A surface built mostly from helices poses a mixed chemical problem: a binder has to cover exposed hydrophobic side chains while accommodating the hydroxyls, amides and charges between them. Here that surface belongs to an HPt domain-containing protein from Saccharobesus litoralis, and the binder is a nanobody. All structures and outcomes below are computed predictions, and none has been tested in the laboratory.

Target: MAGDDLFYVKLRALQDSEKHATVNIDAISEFTGNLSKNELNDLLDQYLQSWRAKHQDMQAAVSNEDFKLLKRLSHSLKSSAVCLGAKKVELLALLLERLCDKKNIPVKKVNVATLALLEQLAMVTQKIQQAIQNEH

Starting nanobody: QVQLQESGGGLVQPGGSLRLSCIASGRTSSIVATGWFRQVPGKERTFVSGIDADGSFSYYVNSVKGRFTISRDRAKNTVYLQMNSLKPEDTAVYYCAAKSLDSPPPYWGQGTQVTVSS

Residues are numbered sequentially along each chain, not by an antibody scheme. At the start, the binder's CDR3 and framework surround target Phe31, CDR1 rests on target Ser79 and Val82, and CDR2 stretches from target Glu39 to Ser76. Each mutant is made from, and compared with, the best design so far, called the incumbent.

The A33P/D52T/D54E/F57V change seems, in the model, to hurt binding badly. In the incumbent's CDR2, Asp54 hydrogen-bonds to target Ser76 and Phe57 covers target Gln46, Tyr47 and Ser50. The mutant cannot be placed reliably on the target. Losing the ring or forcing proline into CDR1 could contribute, but the four replacements cannot be separated.

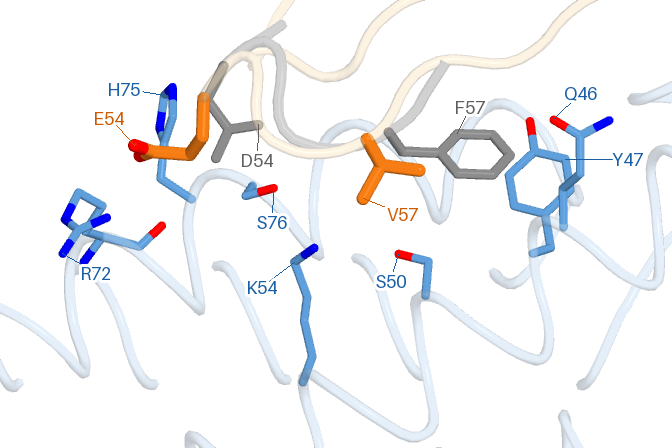
F57V and D54E near target Gln46, Tyr47 and Ser76, with old side chains gray, new ones orange and target residues blue. The close-ups each come from a single predicted structure, whose polar contacts are dashed; the text goes by what most predictions agree on, which may be fewer bonds.

Binding-wise, the D52S/D54N mutant is predicted to be severely impaired. Both replacements remove a negative charge from CDR2 near target Ser76, which binder Asp52 only grazes and Asp54 hydrogen-bonds. No dependable pose emerges, so a need for acidity here is only an inference.

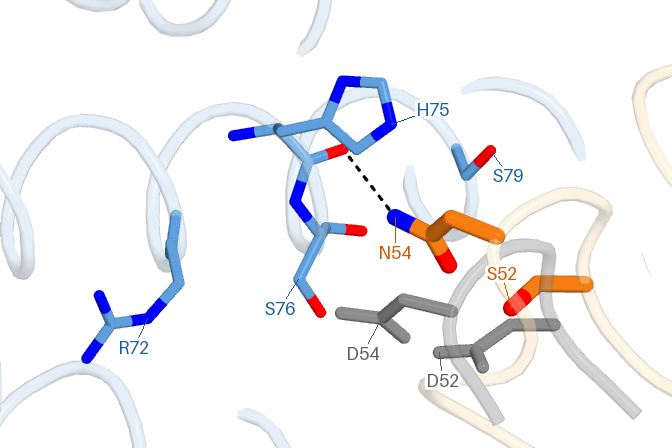
D54N and D52S beside target Arg72, His75, Ser76 and Ser79.

Following A33V/S58T/L101Y, the nanobody is expected to bind more tightly. Three marginal contacts become substantial. Val33 in CDR1 fits against target Phe31 and Cys83, and Thr58 in CDR2 bonds through its backbone to target Gln46. Tyr101 in CDR3 lies on target Lys78 and Val82 and hydrogen-bonds to Ser79, which a leucine side chain cannot do. Any of these may contribute, and all three replacements enter the new incumbent.

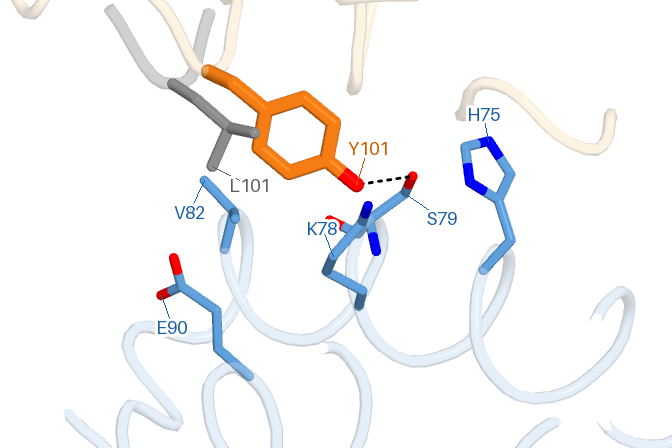
L101Y with target Lys78, Ser79 and Val82.

For S56Q/F57D/Y101T/P106T, the computed call is weaker binding than the incumbent's. Binder Asp57 gains a hydrogen bond to target Ser50 and a salt bridge to Lys54, but gives up the phenyl ring's broad packing. Binder Thr101 merely brushes target Val82, and the nanobody shifts. The new polar bonds apparently fail to repay what is lost.

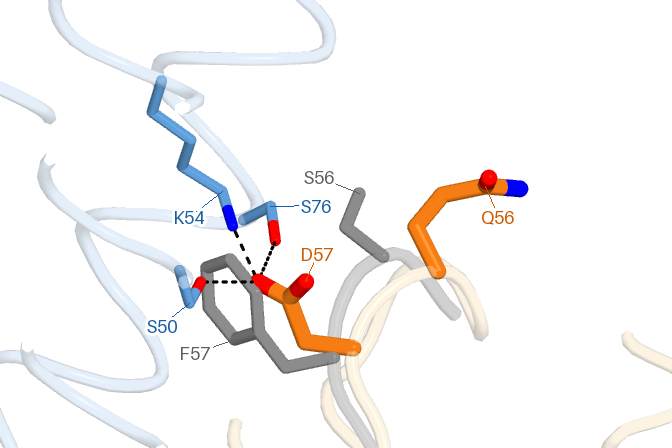
F57D and S56Q near target Ser50, Lys54 and Ser76, with the old binder overlaid on the new pose.

The prediction for S56G/F57S/Y59E/Y101F is strongly affinity-reducing. CDR2 loses two rings that rested on target Leu43, Gln46 and Tyr47, and binder position 101 loses its hydroxyl near target Ser79. With no trustworthy pose, lost hydrophobic coverage is a plausible but unconfirmed cause.

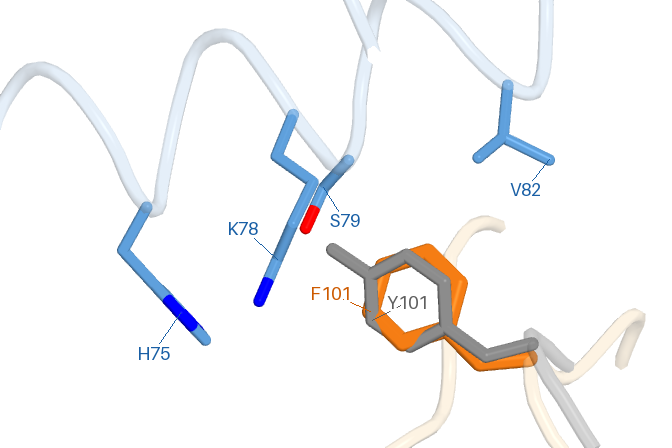
Y101F near target Lys78, Ser79 and Val82, with the mutant overlaid on the earlier design's pose.

Relative to the incumbent, G55D makes the nanobody a poorer binder in the model. Neither glycine nor aspartate at this CDR2 position holds a steady contact with the target, so the contacts do not explain the loss.

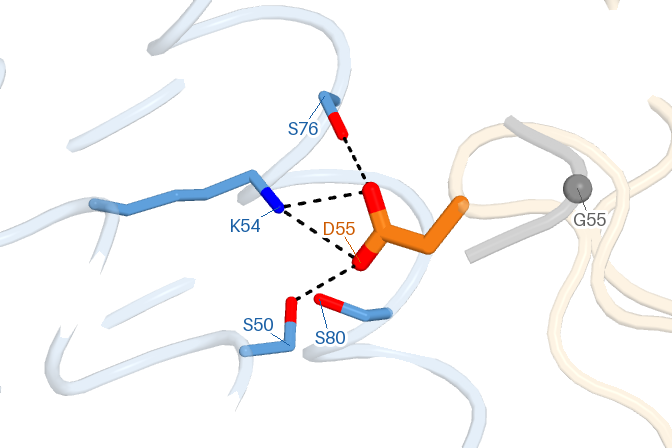
G55D with target Ser50, Lys54, Ser76 and Ser80.

The G55D/Y59L change seems to help predicted binding. Binder Asp55 still has no lasting partner, but Leu59 reaches target Leu35 as well as the Leu43 that tyrosine touched. Since G55D alone was unfavorable, the gain points to Y59L, perhaps because a branched aliphatic chain nests well against two leucines. Both replacements are carried forward.

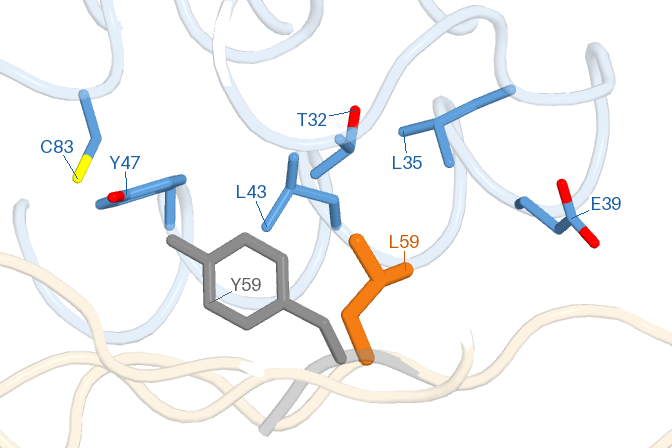
Y59L among target Leu35, Glu39 and Leu43.

In binding terms, the A53L/D54Y/F57Y/P106L mutant is modelled as greatly impaired. The incumbent's Asp54 pairs with target Lys54 and hydrogen-bonds to Ser76. Tyrosine forfeits both bonds, lying instead against target Arg72, His75 and Ser76. The pose moves, and binder Leu59 leaves target Leu35. This again suggests a role for an acid at binder position 54, though three other replacements accompany its loss.

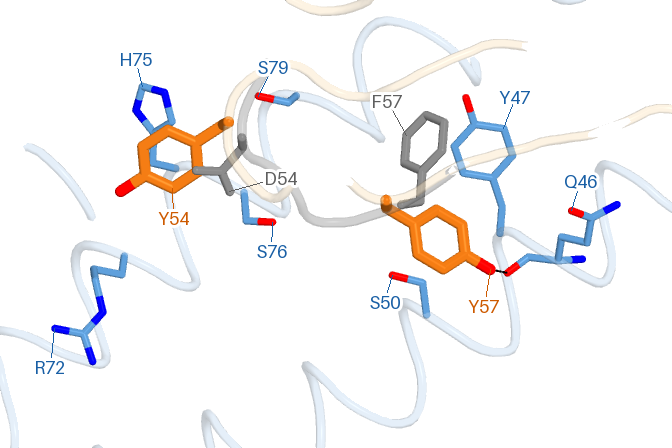
F57Y and D54Y near target Gln46, Ser50, His75 and Ser76, with the old binder overlaid on the new pose.

Following L59Y/A97F, the nanobody is predicted to bind far less tightly. In a shifted pose, binder Tyr59 gives up target Leu35 and lies on Leu43, Gln46 and Tyr47. Phe97 in CDR3 meets target Phe31, as alanine already did. Undoing the helpful leucine probably explains at least part of the drop, so the bulkier Phe97 cannot simply be blamed.

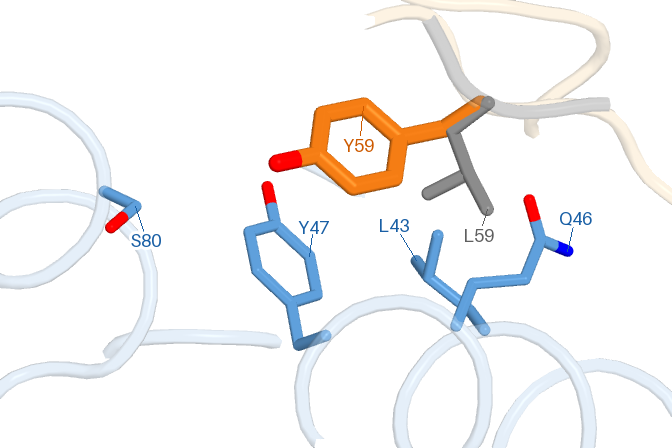
L59Y beside target Leu43, Gln46 and Tyr47, with the old binder overlaid on the new pose.

For A53S, the computed call is essentially unchanged binding. Ala53 in CDR2 only skims target Ser79, and serine finds no stable partner, as might be expected at a peripheral position. Binder Tyr101 loses its bond to the backbone of target Ser79 at no evident cost. The incumbent keeps alanine.

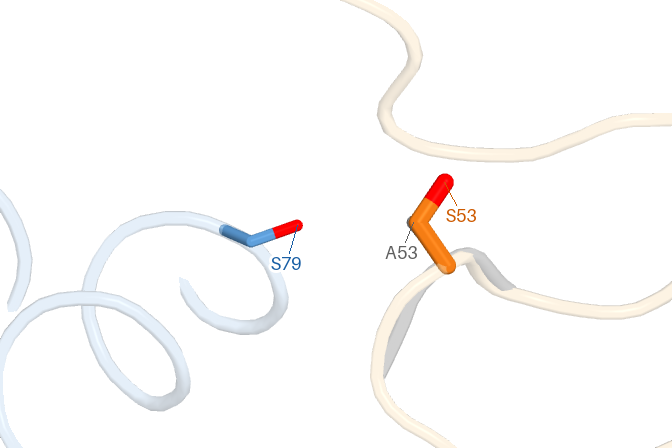
A53S next to target Ser79.

The model marks I31L/T34V/L59R/K99S as sharply affinity-reducing. The two CDR1 positions had little or no target contact. Arginine, however, puts a charge where binder Leu59 met target Leu35 and Leu43, and serine removes the long Lys99 chain that lay on target Phe31. Either could be costly, but there is no credible pose to decide from.

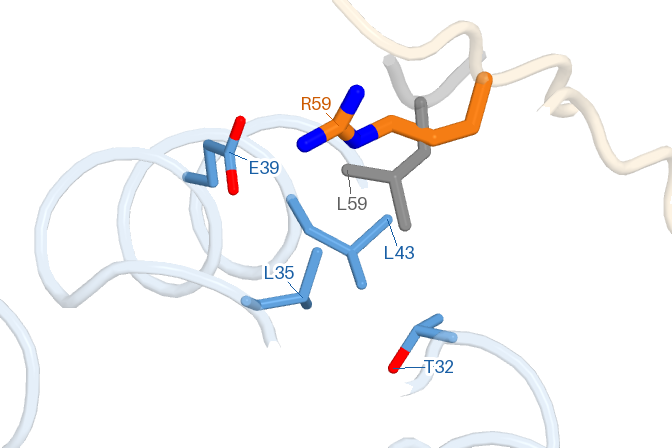
L59R with target Thr32, Leu35, Glu39 and Leu43.

Relative to the incumbent, F57I makes the nanobody a better predicted binder. Isoleucine keeps the packing on target Gln46 and Tyr47 while releasing Leu43. Nearby, binder Asp55 now forms a salt bridge with target Lys54 and a hydrogen bond with Ser76, although binder Asp54, Ser56 and Lys65 each lose a polar contact. A smaller side chain that is still hydrophobic may let CDR2 settle more favorably. Ile57 joins the incumbent.

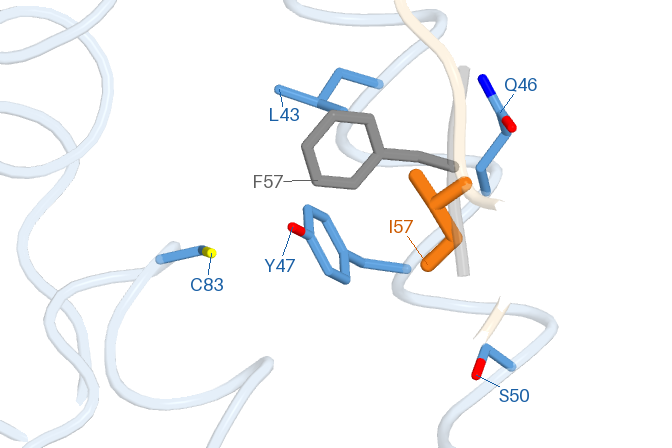
F57I against target Leu43, Gln46, Tyr47 and Ser50.

The D52E/D54E/S100T/P106Y change seems to help binding in the model. Binder Asp52 hardly reached target Tyr47, whereas glutamate, one methylene longer, hydrogen-bonds to Tyr47 and Ser80 and touches Cys83. Binder Glu54 spreads across target His75, Ser76 and Ser79. In CDR3, Tyr106 retains contact with target Phe31 and adds a bond to the Glu30 backbone, while Thr100 only grazes target Val82. All four are kept and share the credit. D54E also appeared in the first mutant, so a losing combination does not rule out each of its members.

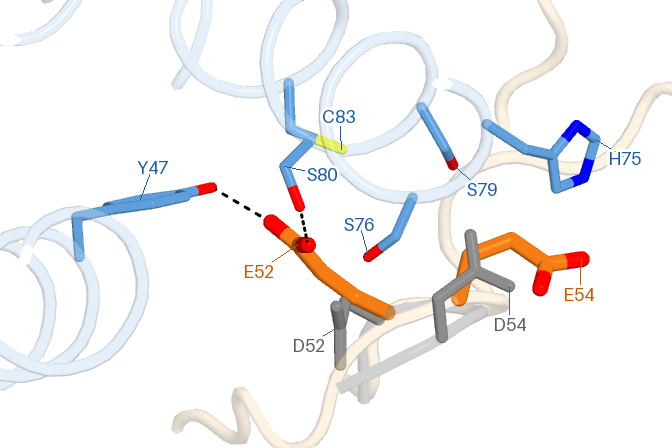
D54E and D52E with target Tyr47, His75, Ser76 and Ser80.

Binding-wise, the L59W mutant is predicted to be about the same. Tryptophan keeps target Leu43 and trades Leu35 and Glu39 for Ile28, Thr32 and Cys83, while binder Asn62 loses its bond to target Ser36. Gains and losses appear to cancel, and Leu59 stays.

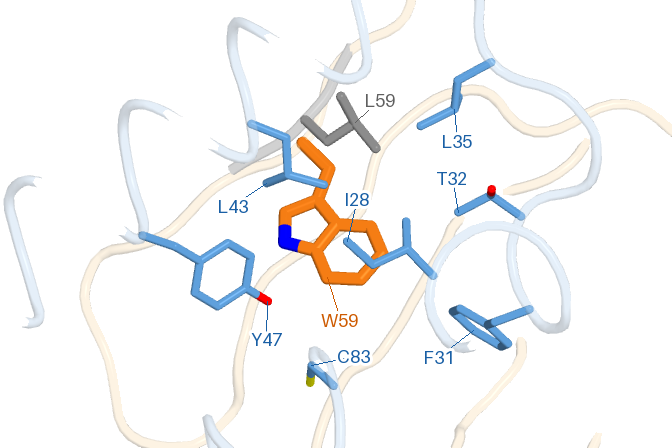
L59W among target Ile28, Thr32, Leu35, Leu43 and Cys83.

Following E54D/I57F/Y101L, the nanobody is expected to bind much less tightly. Each replacement restores a starting residue. Binder Asp54 retains only target His75, and Leu101 only target Lys78. Binder Phe57 adds contact with target Ser50, but the pose shifts and binder Glu52 loses target Tyr47. The incumbent's three residues appear valuable as a set, though their separate shares are unknown.

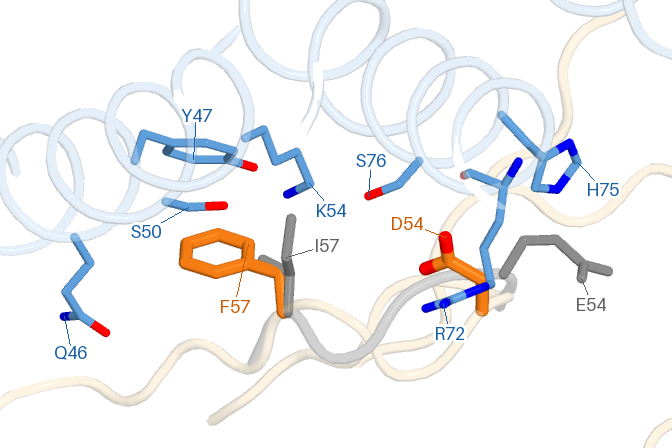
I57F and E54D near target Gln46, Tyr47, His75 and Ser76, with the old binder overlaid on the new pose.

The best design overall therefore carries A33V/D52E/D54E/G55D/F57I/S58T/Y59L/S100T/L101Y/P106Y. Its interface is modelled with confidence, and it is predicted to bind far better than the starting nanobody.

Final nanobody: QVQLQESGGGLVQPGGSLRLSCIASGRTSSIVVTGWFRQVPGKERTFVSGIEAEDSITLYVNSVKGRFTISRDRAKNTVYLQMNSLKPEDTAVYYCAAKTYDSPPYYWGQGTQVTVSS

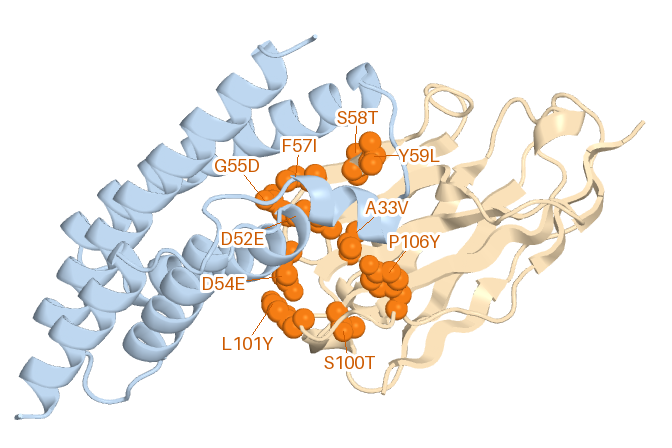
The whole final complex, with the target pale blue, the binder pale orange and side chains that differ from the start as orange spheres.

For this target, the predictions favor a CDR2 with one hydrophobic stretch and one acidic stretch. Isoleucine at binder position 57 suits target Gln46 and Tyr47, and leucine at 59 suits target Leu35 and Leu43, with tryptophan about as good. Binder glutamates at 52 and 54 reach target Tyr47 and the serine-rich helix, while Asp55 pairs with target Lys54 only in a suitable loop context.

Elsewhere, the favored design surrounds target Phe31 with binder Val33, Phe37, Ala97, Lys99 and Tyr106, and lays Tyr101 across target Lys78, Ser79 and Val82. The predictions argue against neutralizing binder positions 52 and 54, putting small polar residues at 57, placing a charge or tyrosine at 59, and removing the ring at 101. Most of these warnings come from combined replacements, so they are less certain than the preferences for Ile57 and Leu59.